A helical minibinder for a DUF402 protein

A protein surface that mixes charged, polar and nonpolar groups poses a problem of balance: a partner gains by covering hydrocarbon, but pays for every charge it strips of water without offering a substitute. The target here, a DUF402 domain-containing protein from Actinomycetes, presents such a surface, built mostly of strands and loops. All structures and effects on binding below are computed predictions, not measurements.

Target sequence: MHIHPPKIEYFDLDAKSNTDPKGHLRGVEEYRLTGHGLYMYRPVTGHPHLSHFESWLLPAHGLRVTRQSWHPGHERDYDLYVDVVEISSSGSVWKTVDLYLDLVVRTGRSVTVLDTDELLTALDHGLIQADRAQWALETTYRAVAGIAAHGHDAVRWLAAQGTITTWRRR

Starting binder, 75 residues: MTREERIEARLEILSKRVNALVDEFTKKYHSPYKHMADFDFLNDLKEQTKEYAKEGNGEKAEEKLDEMESYLKSL

Here is the predicted structure of the unmutated complex.
Amino acid sequence: MHIHPPKIEYFDLDAKSNTDPKGHLRGVEEYRLTGHGLYMYRPVTGHPHLSHFESWLLPAHGLRVTRQSWHPGHERDYDLYVDVVEISSSGSVWKTVDLYLDLVVRTGRSVTVLDTDELLTALDHGLIQADRAQWALETTYRAVAGIAAHGHDAVRWLAAQGTITTWRRR
Amino acid sequence: MTREERIEARLEILSKRVNALVDEFTKKYHSPYKHMADFDFLNDLKEQTKEYAKEGNGEKAEEKLDEMESYLKSL
Repeated sequence: MHIHPPKIEYFDLDAKSNTDPKGHLRGVEEYRLTGHGLYMYRPVTGHPHLSHFESWLLPAHGLRVTRQSWHPGHERDYDLYVDVVEISSSGSVWKTVDLYLDLVVRTGRSVTVLDTDELLTALDHGLIQADRAQWALETTYRAVAGIAAHGHDAVRWLAAQGTITTWRRR
Repeated sequence: MTREERIEARLEILSKRVNALVDEFTKKYHSPYKHMADFDFLNDLKEQTKEYAKEGNGEKAEEKLDEMESYLKSL
């Protein structure tokens, strides 16, 4: 585990591209902009385990919710990965700043928080300030509590908050 | 063994190391998604190696293999 500043991604709706945290431009098959946020669906070409992934960027919640599509025989026992992110946009370009904390959701079973150590290390080394760390923690607390209160179903929790997410993969 | 055959053999070895690291990171972080940009970059290097080898540019192919190996060590 290495110390790093918050990872940044860009989402260019007009260019149908995603600039990943390493600065590499990736082609996007679909962007869908709604009143709830931005949906992205793109391939992961040549990856040994993943074929595609799809994400909802949800500004009202400070969350990116991702569903991964696996090559046959590589399926994992969770179905959603949730990043705590600051989300902003200018024109047709959206930006996320990853604040380290993530959730793994096994729908109907559990929600698990990851990478608290990375957040604390980043804070200790001055890579983020206390107000951003606090916001990330509080965002995580709300998501965990909400998901747990809704049968460990993130889509159901978000819908109860008025946020509709729809997905290509069932 | 020809130069092309040596490049293919080395690429096979490094590709297996990528797969092993994907499995390790998936267990540690519960998803390869957490380091997806790193693995996307490694996949880019793998494809560039293949293209240079197909073009007969063994020197460039070996440069990409060196870069791939170095990047794997940094993870």

Each round compares a variant of the binder with the parent sequence, the best design up to that point. The starting binder has no reliably modelled position on the target.

In round 1, D23L/D40T is predicted to bind more weakly. The changes remove one carboxylate from the binder's first helix and another from its second. Neither design can be placed with confidence, so contacts offer no explanation, and the parent sequence stands.

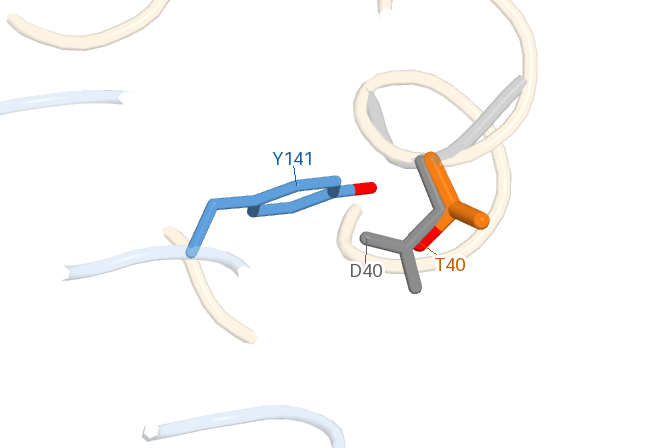
D40T near target Y141, with the old binder laid onto the new pose, the old side chain gray, the new one orange and the target blue. Throughout, dashed lines are the polar contacts of just the one model drawn; some don't hold up in repeat predictions, and the text doesn't count them.

Round 2 tests V22Q, and the modelled interface deteriorates. A small nonpolar side chain in the first helix becomes a longer amide, but the binder's placement remains uncertain and the cause cannot be traced. Valine stays.

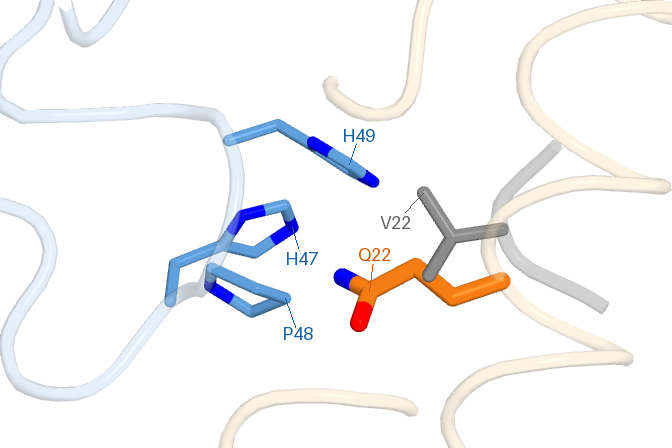
V22Q with target H47, P48 and H49.

With Y33M, in round 3, the modelled interface improves greatly. The binder now takes a defined position, with M33, in the loop between its first two helices, lying against target strand residues F53, T66 and Y81. A flexible thioether probably fits this largely aromatic patch more easily than a rigid phenol does. This variant becomes the parent sequence.

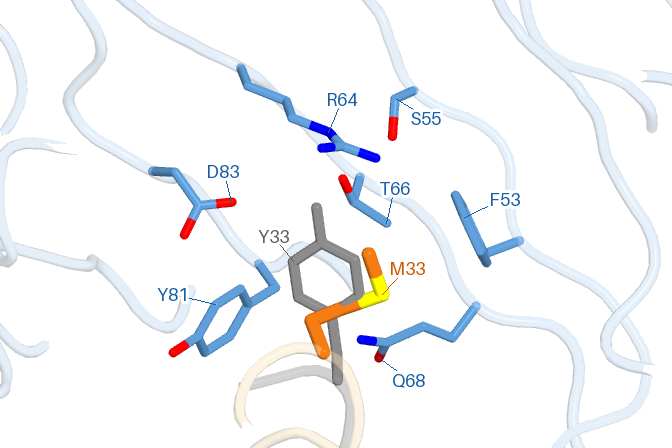
Y33M among target F53, S55, R64, T66, Q68, Y81 and D83.

Round 4 makes D40T alone, which is predicted to impair binding. Binder D40 forms salt bridges with target R26 and R42, despite the like charge of target D20 nearby. Threonine gives up both for a hydrogen bond to the backbone of target T45, and binder F39 loses contact with target V44, G46 and P48. A neutral hydroxyl seems a poor substitute for a carboxylate beside these arginines, and the change is dropped.

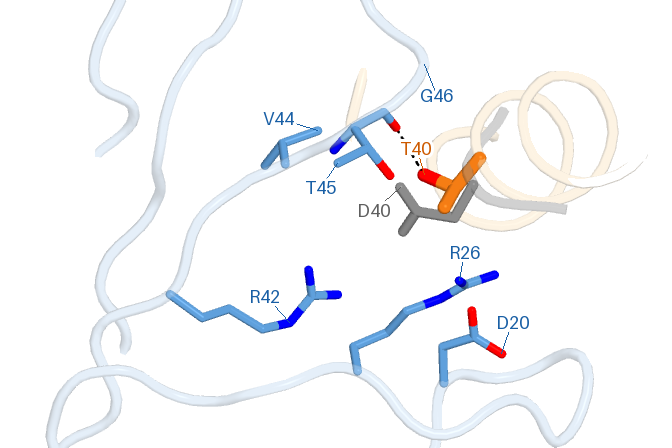
D40T with target D20, R26, R42, V44, T45 and G46.

The D44M variant of round 5 is predicted to bind far more weakly. Binder D44, one helical turn beyond D40, also pairs with target R26, and with methionine in its place the complex is no longer reliably modelled. That ion pair may help to hold the second helix in position. Aspartate is retained.

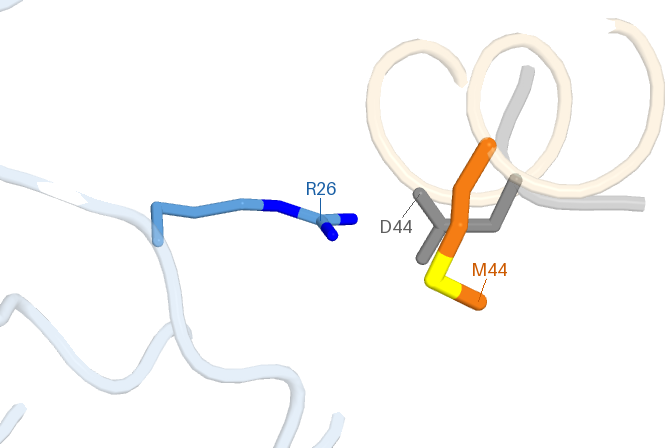
D44M beside target R26.

Round 6 introduces F39M, and the modelled interface deteriorates sharply. From the second helix, the phenyl ring covers target loop residues V44, G46, H47 and P48, whereas methionine reaches only H47. Hydrogen bonds from binder T26 to target H49 and from the binder's K34 backbone to target K7 also disappear. A broad, rigid ring appears better able to support this loop, and phenylalanine remains.

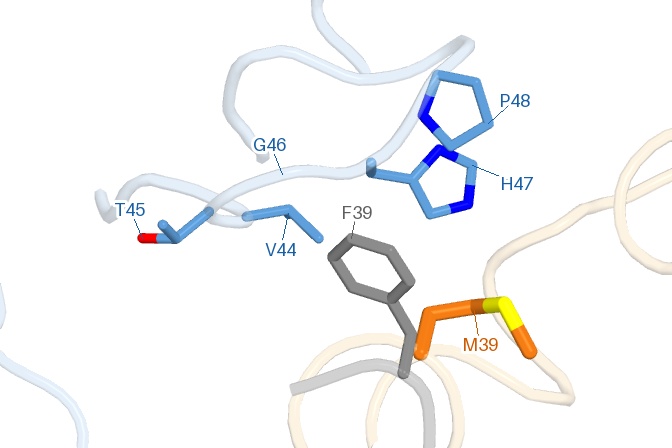
F39M with target V44, T45, G46, H47 and P48.

D40E, in round 7, is predicted to improve binding. Glutamate preserves the salt bridges to target R26 and R42, while also touching target V44 and hydrogen bonding to the backbone of T45. The extra methylene plausibly gives the same charge a more useful reach. Although binder V22 and T26 lose contact with target H49, the change joins Y33M in the parent sequence.

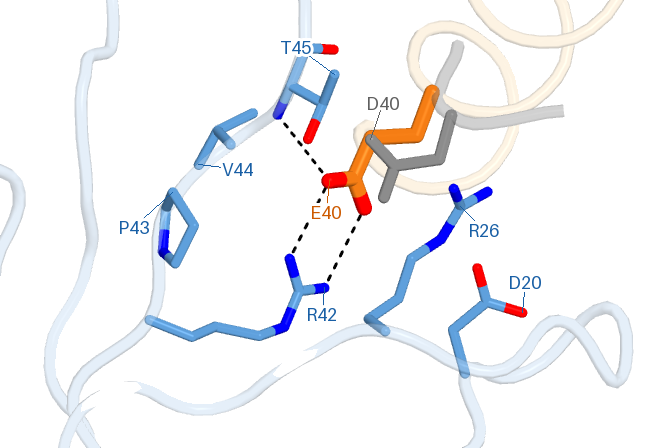
D40E with target D20, R26, R42, P43, V44 and T45.

Round 8 combines E40D/N43H, and the design is predicted to bind more weakly. Binder H43 rests on target T45 and G46 as asparagine does. The shortened acid hydrogen bonds to the backbone of target G46, but in this model lacks both salt bridges while remaining near target D20. The preceding round suggests that the shortening contributes, though the histidine's share is unresolved. Neither change is kept.

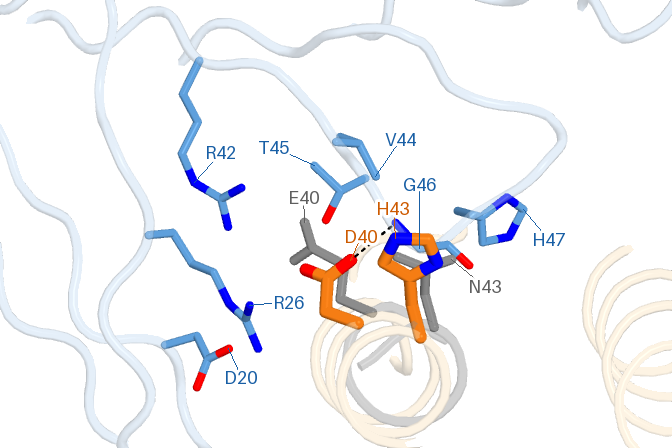
E40D/N43H with target D20, R26, R42, V44, T45, G46 and H47.

In round 9, V22N/M36S is predicted to impair binding. Binder N22 still lies on target P48 and adds a hydrogen bond to target H47. In the second helix, however, serine only grazes target V44, against which methionine rests, and binder E40 loses its salt bridge to target R26. Reduced nonpolar contact is a likely cost, but the two changes cannot be separated. Both are discarded.

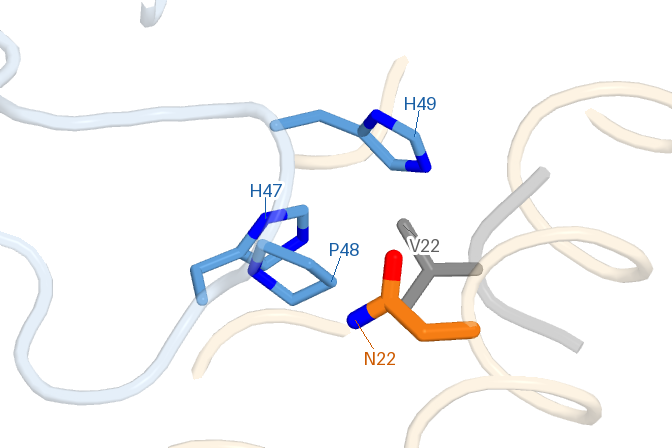
V22N with target H47, P48 and H49.

V22A, in round 10, leaves predicted binding about the same. Alanine keeps the contact with target P48 and also meets H49. Elsewhere, binder T26 regains its hydrogen bond to target H49, while binder A37 leaves target P21. Valine's branching thus appears dispensable, but with no clear gain the parent sequence stands.

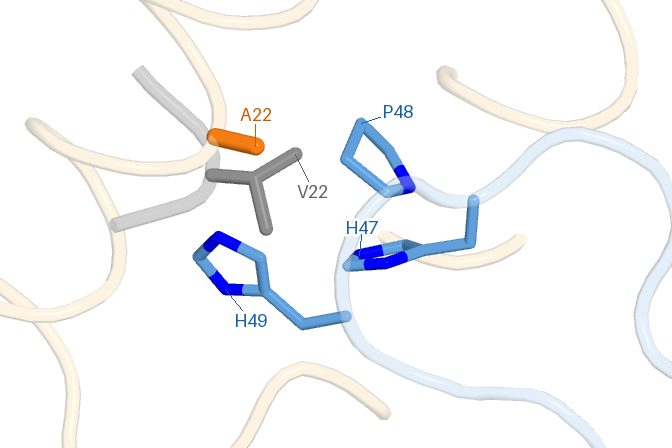
V22A beside target H47, P48 and H49.

Round 11 brings T26W, and the modelled interface is neither better nor worse overall. Where threonine in the first helix touches target Y78, tryptophan spreads over target H47, H49, W70, H74 and R76, and its backbone hydrogen bonds to R76. The contacts do not explain why this larger footprint earns nothing. The change is not carried forward.

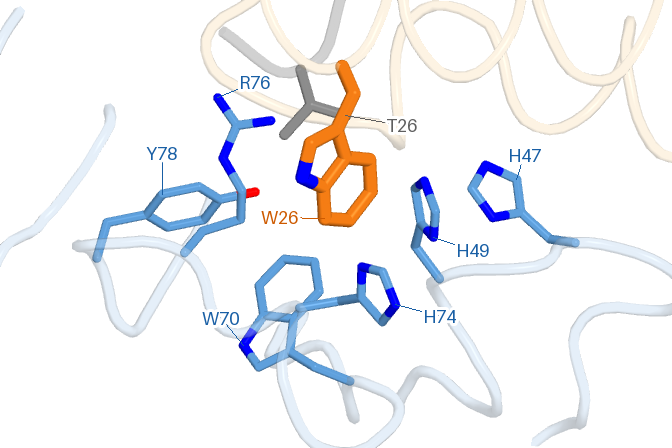
T26W among target H47, H49, W70, H74, R76 and Y78.

With E40Y, in round 12, the binder is predicted to bind far more weakly. It no longer has a dependable position on the target. Tyrosine cannot supply the charge that glutamate offers target R26 and R42, and its bulk may add to the penalty seen with threonine. Glutamate stays.

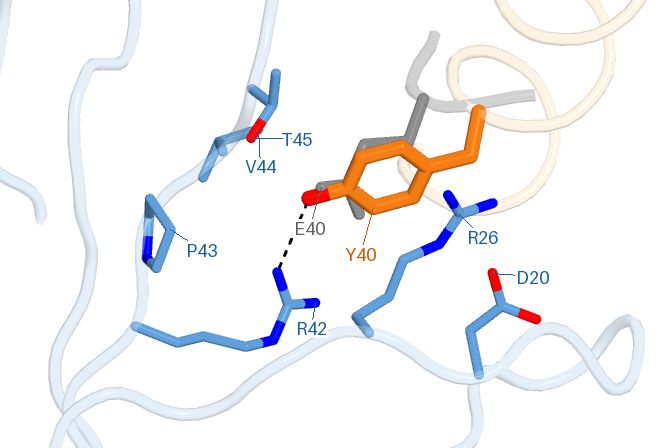
E40Y with target D20, R26, R42, P43, V44 and T45.

Round 13 pairs M36F/Y71E, with little net effect on predicted binding. Binder residue 36 exchanges contact with target V44 for P21 and F53. In the third helix, E71 forms a salt bridge with target K22, replacing tyrosine's hydrogen bond and packing against that lysine. The exchanges may each be neutral or may cancel, and the parent sequence is unchanged.

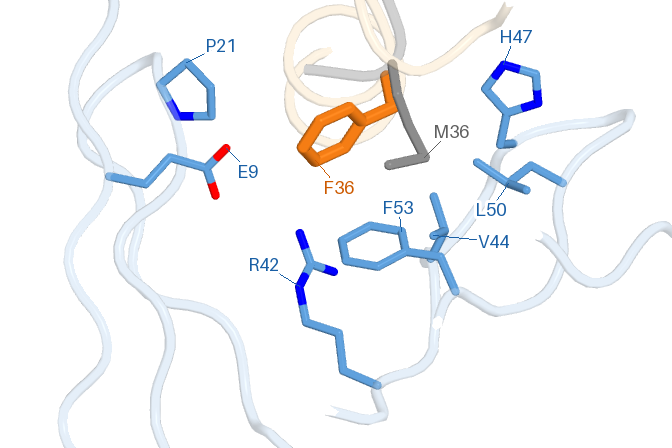
M36F among target E9, P21, R42, V44, H47, L50 and F53.

The modelled interface deteriorates with M33N in round 14. Methionine lies against target F53, T66, Q68 and Y81, whereas asparagine hydrogen bonds to Q68 and packs only against Y81. The new polar bond apparently fails to repay the lost nonpolar cover, so methionine is retained.

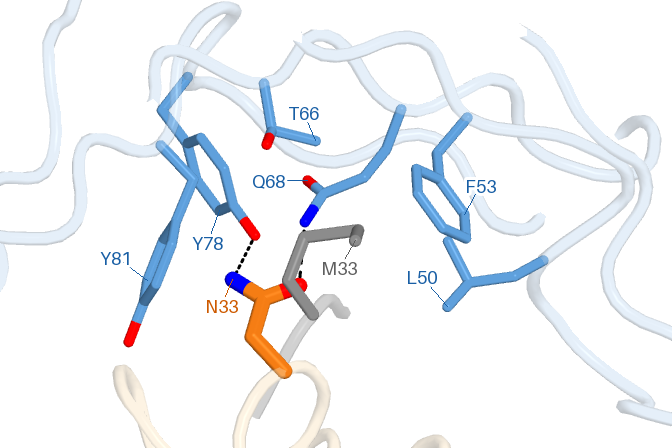
M33N with target L50, F53, T66, Q68, Y78 and Y81.

In round 15, H30P/M36L is predicted to bind more tightly. In the binder's loop, H30 only brushes target Y78 and V104, while proline sits against target L114 and makes a backbone hydrogen bond to target R76. Binder L36 keeps the contact with target V44 and extends it to H47, L50 and F53, and binder V22 and T26 again engage target H49. Proline may stiffen the loop while branched leucine fills a nonpolar recess, but neither can be credited alone. Both enter the parent sequence.

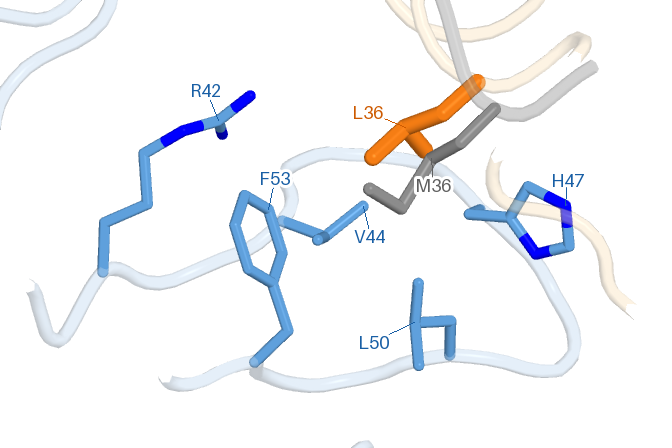
M36L with target R42, V44, H47, L50 and F53.

K34L, the change in round 16, is predicted to impair binding. From the binder's loop, lysine forms salt bridges with target D102, D115 and E118 and hydrogen bonds to the backbone of target Y100. Leucine makes only glancing contacts, presumably leaving this acidic cluster without a partner charge. Lysine remains.

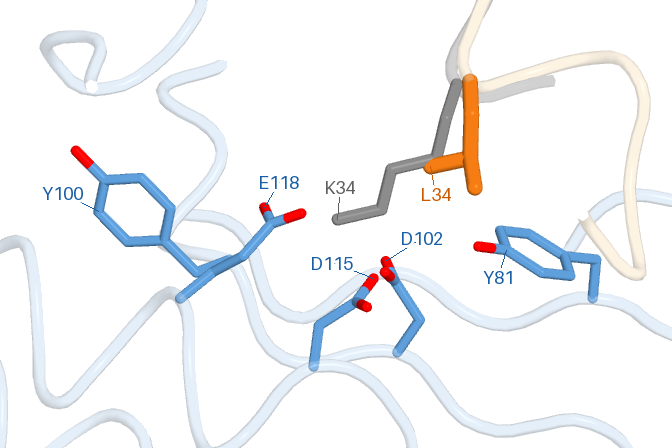
K34L with target Y81, Y100, D102, D115 and E118.

Round 17 tests T26D, and predicted binding is essentially unchanged. Aspartate keeps a hydrogen bond to target H49 and adds a salt bridge to target R76, and binder F39 covers more of the neighbouring target loop. Losses may offset these gains, as binder K34, L36 and A37 give up contacts with target K7, L50 and D20, respectively. Threonine is kept.

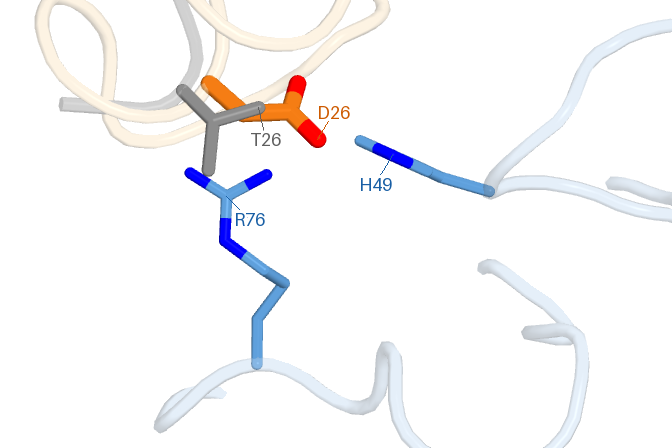
T26D beside target H49 and R76.

The best design of the series is that of round 15, which carries H30P/Y33M/M36L/D40E. It has a confidently modelled interface and is predicted to bind far more tightly than the starting binder.

Final sequence: MTREERIEARLEILSKRVNALVDEFTKKYPSPMKHLADFEFLNDLKEQTKEYAKEGNGEKAEEKLDEMESYLKSL

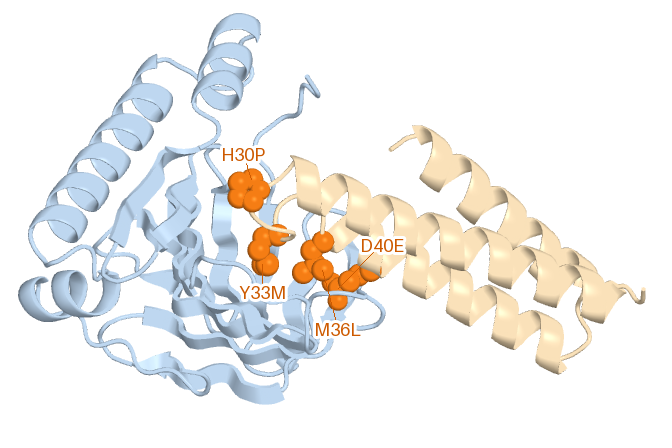
The whole final complex, with the target pale blue, the binder pale orange and the side chains that differ from the start as orange spheres.

For this target, the predictions favor an interface carried by the binder's first loop and second helix. Position 33 does best with a flexible nonpolar side chain against target F53, T66 and Y81, methionine outranking both tyrosine and asparagine. At position 39, an aromatic ring beside target H47 is strongly preferred to methionine. Proline at 30 and leucine at 36 are favored as a pair, the first meeting target L114 and the second V44, L50 and F53.

Around these nonpolar contacts, the predictions favor matched charges: lysine at binder position 34 for target D102, D115 and E118, glutamate over aspartate at 40 for target R26 and R42, and aspartate at 44 for R26. The main things to avoid are neutral replacements for these charges and, probably, short polar side chains in the nonpolar patches. The first helix is more tolerant, accepting alanine at 22 and tryptophan or aspartate at 26, although both variants with an amide at 22 rank lower. Extra contacts from position 26 bring no predicted gain.